# Side-chain swaps in a nanobody against a PqqD family protein

The target was a PqqD family protein from Eubacteriales.

Target sequence: MKANKDFILREIAGESILLPVGGTAQKMSGLIDLNESGTLLWKRLQEECTERELVEVLLQEYDVDEATAKADVEKFIVRMRENGLIIG

Starting nanobody, numbered sequentially along the chain: QVQLQESGGGLVQPGGSLRLSCAASGFTFSDYNMYWVRQAPEKGLEWVSTISKSGSKTYYKDSVKGRFTVSRDNAKNTLYLQMNSLKPEDAAQYYCARGNSSNSMIRIVSYRGQGTQVTVSS

Co-folded model of the target and the binder:
Amino acid sequence: MKANKDFILREIAGESILLPVGGTAQKMSGLIDLNESGTLLWKRLQEECTERELVEVLLQEYDVDEATAKADVEKFIVRMRENGLIIG
Amino acid sequence: QVQLQESGGGLVQPGGSLRLSCAASGFTFSDYNMYWVRQAPEKGLEWVSTISKSGSKTYYKDSVKGRFTVSRDNAKNTLYLQMNSLKPEDAAQYYCARGNSSNSMIRIVSYRGQGTQVTVSS
């Protein structure tokens, strides 16, 4: 899976915003906002990766158990796909 | 229900000024960062400015820095955008949008009003 190239990241006010480029903005009802951990996952998604590799990003950066990291990544992927933010 | 209502748009000459307002209701306004975004014909949605919950930190798209000033009045639940030295490229439908106070990795920062039109005549 990989991030949709029609969106770029901008870090603002301690948050990150995904901004659509080109004509895709007309399809959105609002801006997409990521917290710190969501931002790390988005940065990893700039290159092709697996769900497991996203879990490893969280395990390396946070004091969190594997079950919690897996659940968080699963929720993140669902929300990303719902909003057209990942390919594959 | 979250409601955002933009006003203050209009027709101005290049170099002119407008002050946009966004009246917020249905949520605790002071708990959220707030955003201004705009959409011009044939262009996608464009981020313009962000202001922190307290109003202490402000952020701007590079092309509007020094010309636009975002502010908020948390007692009146109102967000403002002072736009000075307007250029034809600033013409767009302007919307305010609420940030998110959630711990979710991803969330939708949505706008709820019809927006307010800014037109800059040459």

All structures and binding outcomes here were computed, and none was measured.

## 1. M105→V and S110→K

Modeling suggested that, upon M105→V and S110→K in CDR3, the binder lost affinity. M105 had paired its backbone with target N35 and nestled among target S37, G38, L41, L58, D72 and F76, while S110 only grazed the target. The mutant could not be placed reliably. Valine was probably too short for methionine's pocket, though neither swap was tested alone. The starting design remained the template.

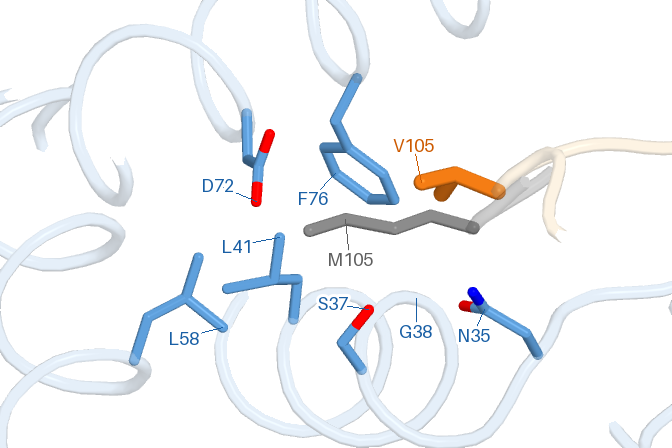
M105→V, with the old side chain gray, the new one orange, and target N35, S37, G38, L41, L58, D72 and F76 blue. Only one of the repeated predictions is pictured each time, with dashes for its possible hydrogen bonds; the description keeps to bonds found in a majority of the models.

## 2. Y59→F

The call for Y59→F in CDR2 was that predicted binding stayed flat. Both rings lay against target I12 and A13, which suggested that the hydroxyl added little in this template. Y59 was kept.

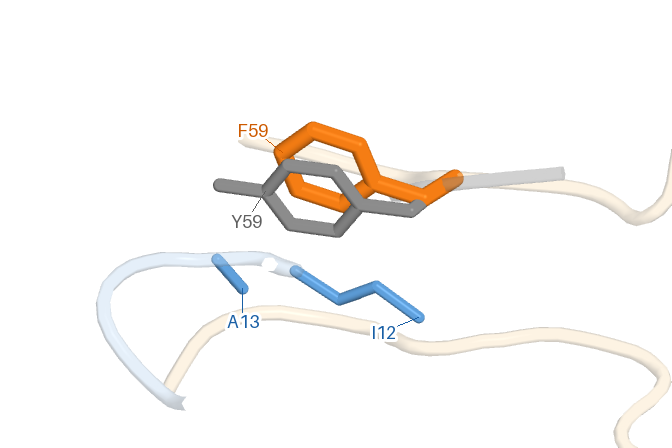
Y59→F beside target I12 and A13.

## 3. S104→E

The computed effect of S104→E on binding was favorable. This CDR3 residue kept its backbone hydrogen bond to target N35, and the longer, acidic side chain added a salt bridge to R79 on a target helix, a plausible source of the gain. Elsewhere, binder L45 met target G30, binder Y59 hydrogen-bonded to the backbone of target A13, and binder M105 settled against target N35. This mutant became the template.

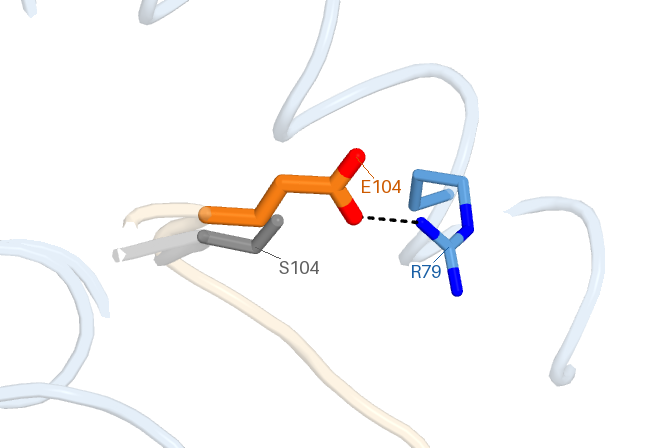
S104→E beside target R79.

## 4. N33→Y and N103→H

For the mutant with N33→Y in CDR1 and N103→H in CDR3, the interface was predicted to bind worse. N33 had brushed target A13 and E15, whereas the bulkier tyrosine found no stable partner. H103 preserved the backbone hydrogen bond to target N35. Binder Y59 and Y60 lost hydrogen bonds to target A13 and R10, respectively, hinting at a shift around CDR2. Neither swap was kept.

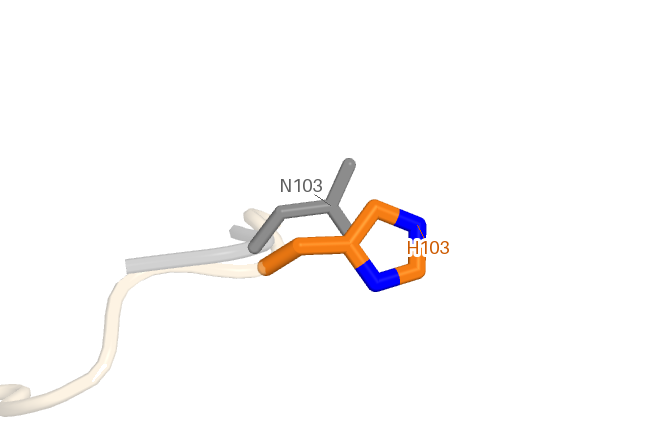
N103→H, with no target residue near enough to be drawn.

## 5. N100→Q

Modeling suggested that the binder retained its affinity upon N100→Q. In this template, the CDR3 asparagine only skimmed target D33, and glutamine made no lasting contact, so there was apparently little to lose. The template was unchanged.

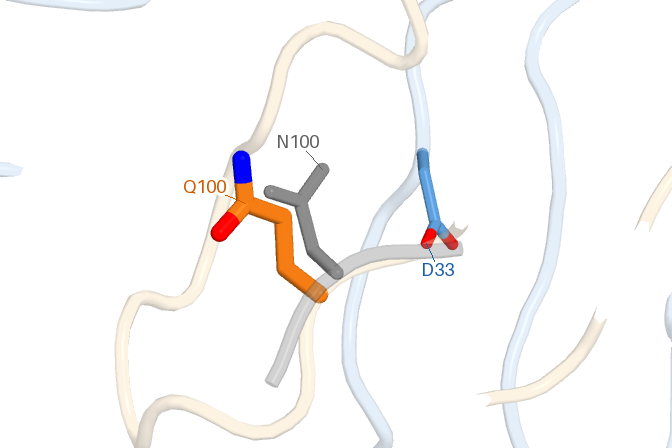
N100→Q beside target D33.

## 6. Y35→D and V109→A

For Y35→D in CDR1 with V109→A in CDR3, the call was that predicted binding fell sharply. Y35 had rested on target I17, and V109 had lain against target L31 and D33 while pairing backbones with L31. No trustworthy model of the complex emerged. Both swaps removed nonpolar surface, and the aspartate may also have been repelled by target E15 and D33. Both were discarded.

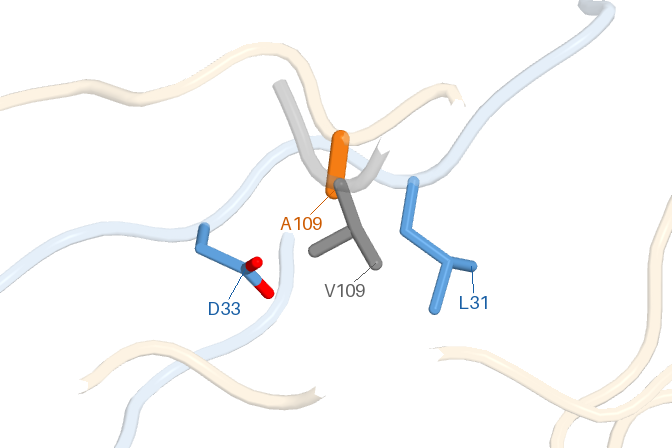
V109→A beside target L31 and D33.

## 7. S102→G and R107→Y

The modeled effect of S102→G and R107→Y, both in CDR3, was favorable for binding. S102 had lacked a steady contact, but G102 made a backbone hydrogen bond to target N35, while binder N103 lost its own. Y107 gave up arginine's salt bridges to target E15 and D33, yet kept the packing and backbone pairing with D33. Binder Y35 also gained a hydrogen bond to that aspartate. Glycine's flexibility may have helped the loop settle, but the credit could not be divided. Both swaps entered the template.

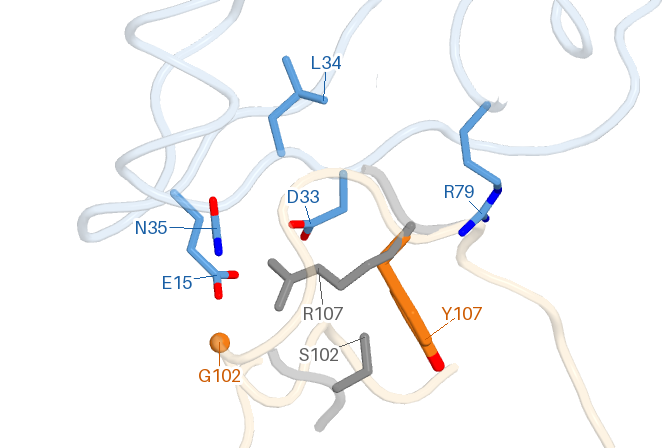
R107→Y and S102→G with target E15, D33, L34, N35 and R79.

## 8. S101→G and Y107→R

With S101→G and the reversion Y107→R, the interface was predicted to bind better. Unlike the serine, G101 engaged target E15, through a backbone hydrogen bond. R107 recovered its salt bridge to target D33, and binder N100 came to rest against target N35. Both swaps were carried forward. The new template differed from mutant 3 only by G101 and G102, so the glycines as a pair accounted for the predicted gain since then.

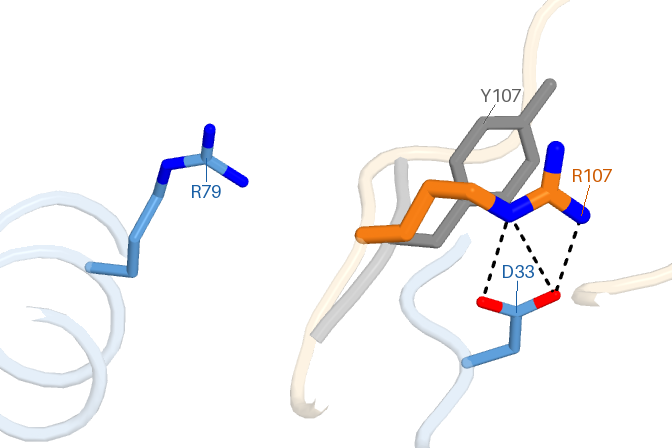
Y107→R with target D33 and R79.

## 9. N100→D and I106→V

Modeling suggested that, upon N100→D and I106→V in CDR3, the binder lost much of its affinity. N100 by now lay against target E15, D33 and N35 and hydrogen-bonded to both acids. Aspartate held none of these contacts, plausibly through charge repulsion, and binder N33 and G101 also let go of target E15. The smaller V106 still met target L34, F76, R79 and M80 but no longer reached I32. New contacts, including a salt bridge from binder D62 to target R10, did not compensate, and the template stood.

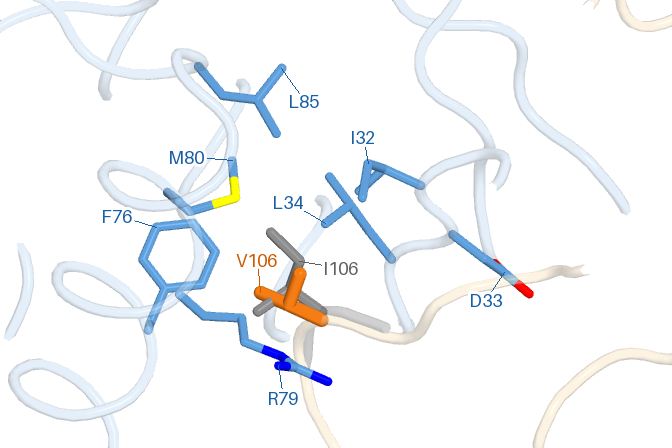
I106→V among target I32, D33, L34, F76, R79, M80 and L85.

## 10. Y35→A and G99→K

The call for Y35→A with G99→K was a steep drop in predicted binding. Alanine removed the ring that had covered target I17 and D33, along with the hydroxyl bonded to D33. G99 in CDR3 had sat at the edge of target E15 and D33. Lysine suited those acids in charge but may have lacked room, although the complex was too uncertain to tell. Neither swap was adopted.

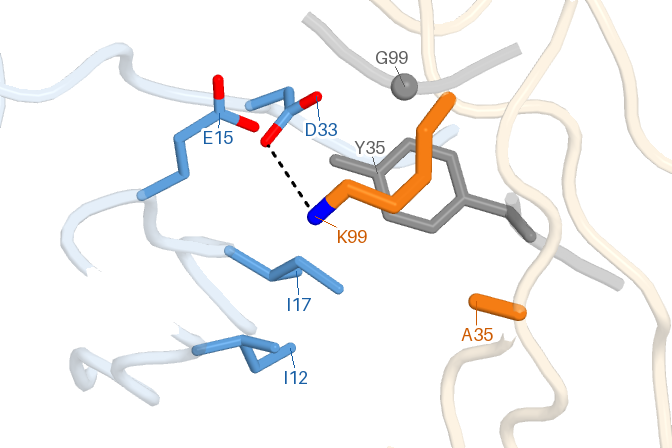
G99→K and Y35→A with target I12, E15, I17 and D33.

## 11. N100→W and I106→G

The computed effect of N100→W and I106→G on binding was severely detrimental, and the mutant had no dependable bound structure. Glycine left nothing to fill the largely nonpolar site formed by target I32, L34, F76, R79 and M80. Tryptophan probably fitted poorly where the small amide had bonded to target D33. Either could have explained the loss, and the template was retained.

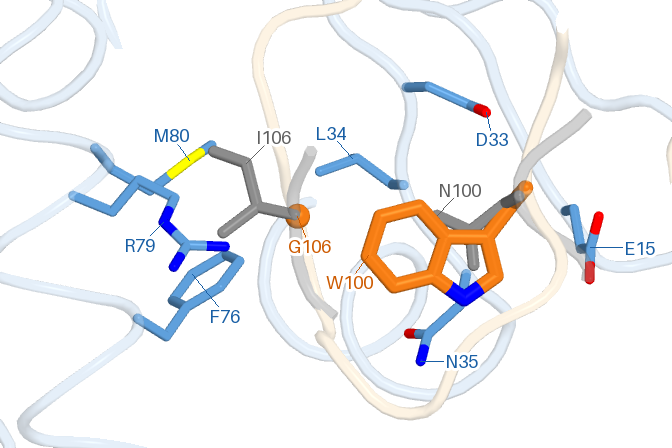
I106→G and N100→W with target E15, D33, L34, N35, F76, R79 and M80.

## 12. Y35→M and N103→D

For the Y35→M and N103→D mutant, the interface was predicted to bind far worse. Methionine still touched target I17 but lost tyrosine's packing and hydrogen bond with target D33. Hydrogen bonds from binder N100 to target D33 and from binder G101 to target E15 also disappeared. Binder position 103 stayed marginal, near target N35. Y35 may have been bracing CDR3, though the added negative charge could also have hurt. Both swaps were dropped.

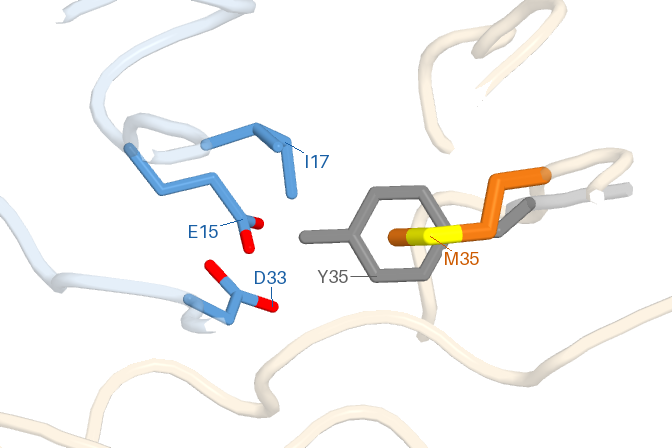
Y35→M with target E15, I17 and D33.

## 13. Y35→F and I108→Q

Modeling suggested that the binder lost affinity upon Y35→F and I108→Q. Phenylalanine lay against target E15 and I17 but had no hydroxyl for target D33. Binder N100 and G101 again lost hydrogen bonds to target D33 and E15, respectively. In CDR3, I108 had only brushed target L31, I32 and N83, whereas glutamine leaned on I32. The missing hydroxyl was a plausible cause but was not isolated. The template stayed as it was.

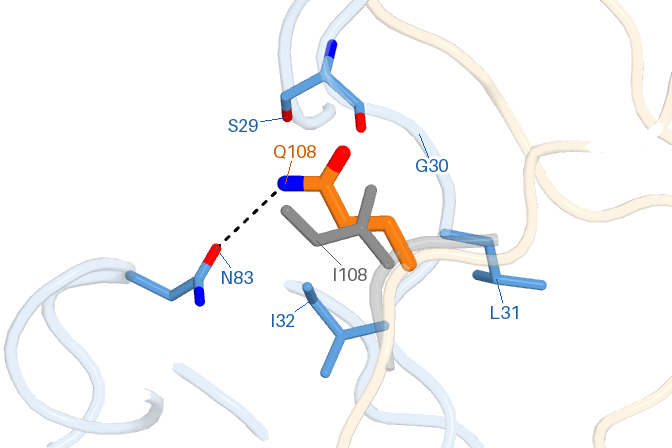
I108→Q with target S29, G30, L31, I32 and N83.

## 14. T50→S and R107→T

For T50→S in CDR2 with R107→T, the call was that predicted binding went far down. Serine, a methyl group smaller, nearly lost touch with target I12. T107 still paired backbones with target D33 but lost the salt bridge and packing there, and binder N100 loosened from target D33 and N35. Since Y107 had been tolerated without a salt bridge, the lost packing at either site may have mattered more than the charge. The mutant was set aside.

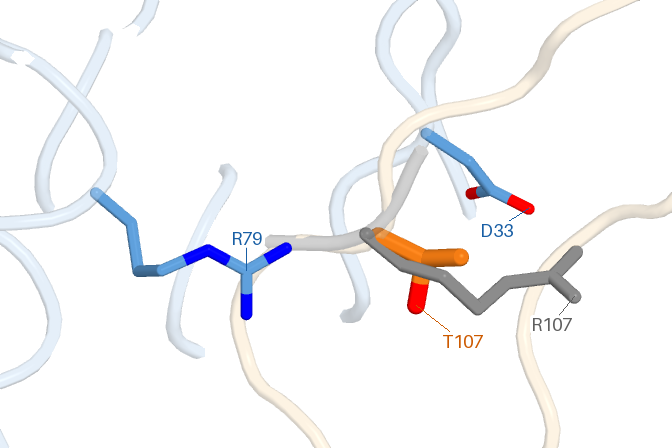
R107→T with target D33 and R79.

## 15. I108→R

The modeled effect of I108→R on binding was detrimental. Arginine made more contact than isoleucine had, resting on target I32 and hydrogen-bonding to target N83. Binder Y35 replaced binder N33 as a hydrogen-bond partner of target E15, and binder N100 drew away from target N35. These contacts did not clearly explain the loss. I108 stayed in the template.

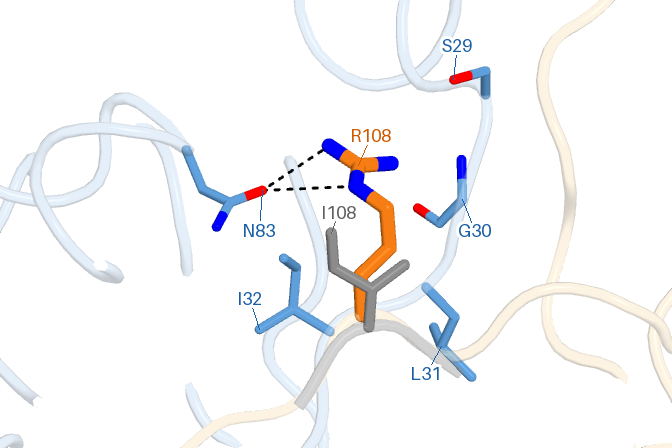
I108→R with target S29, G30, L31, I32 and N83.

## 16. N100→H and G102→T

With N100→H and G102→T, the interface was predicted to bind much worse. Histidine spread over target E15, D33, L34 and N35 but no longer hydrogen-bonded to D33. T102 lost the backbone bond to target N35, which passed back to binder N103, and binder G101 released target E15. A branched residue may have resisted the turn that glycine allowed, though histidine could have shared the blame. Neither swap was kept.

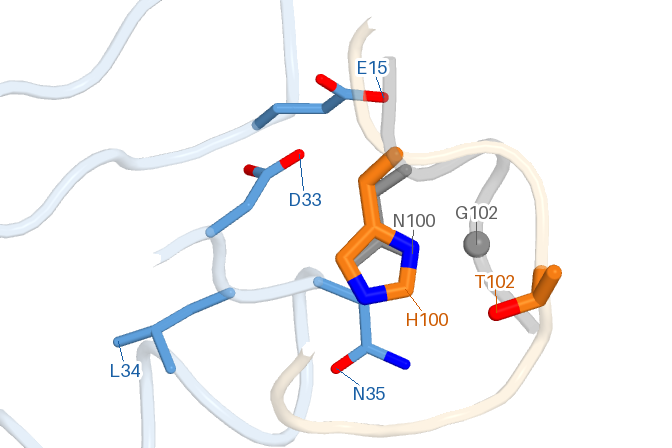
N100→H and G102→T with target E15, D33, L34 and N35.

## 17. I106→T

Modeling suggested that, upon I106→T, the binder suffered a large loss of affinity. Threonine still met target L34 and M80 and gained a backbone hydrogen bond to R79, but no longer packed against I32, F76 or R79. Binder N100 and G101 also lost hydrogen bonds to the target. This lone swap suggested that the site needed a large nonpolar side chain, consistent with the mutants carrying valine or glycine there. The template was unchanged.

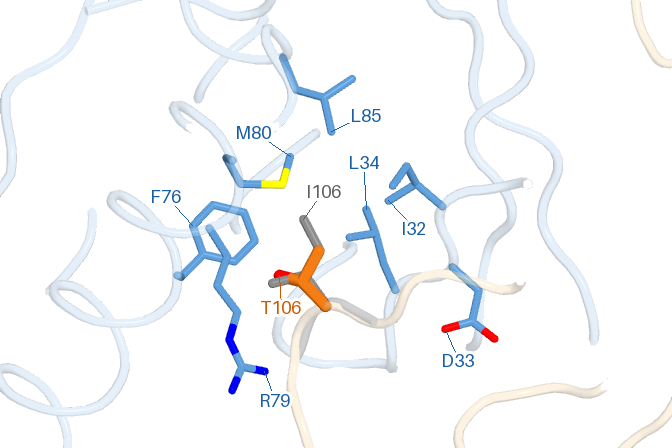
I106→T among target I32, D33, L34, F76, R79, M80 and L85.

## The final design

Mutant 8 was the best overall. It differed from the start by S101→G, S102→G and S104→E, and it was predicted to bind far better, with a confidently modeled interface.

Final sequence: QVQLQESGGGLVQPGGSLRLSCAASGFTFSDYNMYWVRQAPEKGLEWVSTISKSGSKTYYKDSVKGRFTVSRDNAKNTLYLQMNSLKPEDAAQYYCARGNGGNEMIRIVSYRGQGTQVTVSS

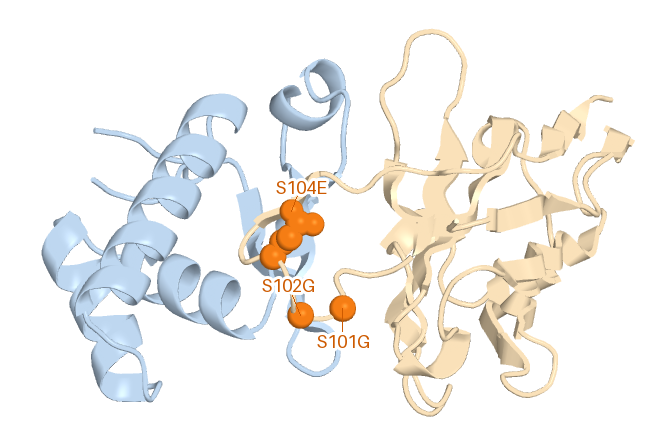
The final complex, with the target pale blue, the binder pale orange and the side chains that differ from the start as orange spheres.

## What the target wanted

The predictions favored a CDR3 that paired its backbone with target L31, D33 and N35 through V109, R107 and M105. Nonpolar anchors went with it: a long methionine at 105 and a full-sized isoleucine at 106, the latter supported by a lone swap. At binder 107, arginine or tyrosine was large enough to lie against target D33.

Earlier in the loop, the predictions favored glycines at 101 and 102, whose backbones reached target E15 and N35. Glutamate at 104 also helped, although its salt bridge to target R79 was absent from the final model. Binder N100 and Y35 offered neutral hydrogen-bond donors to target D33. Binder Y35, W47, T50 and Y59 covered the patch around target I12, I17 and L19, and phenylalanine served about equally at 59 in the starting design.

The predictions argued against threonine at binder 106 and arginine at 108. On the weaker evidence of paired swaps, they also disfavored shrinking binder 50, 105, 107 or 109, replacing Y35, enlarging N33, G99 or G102, and putting an acid or a bulky ring at 100.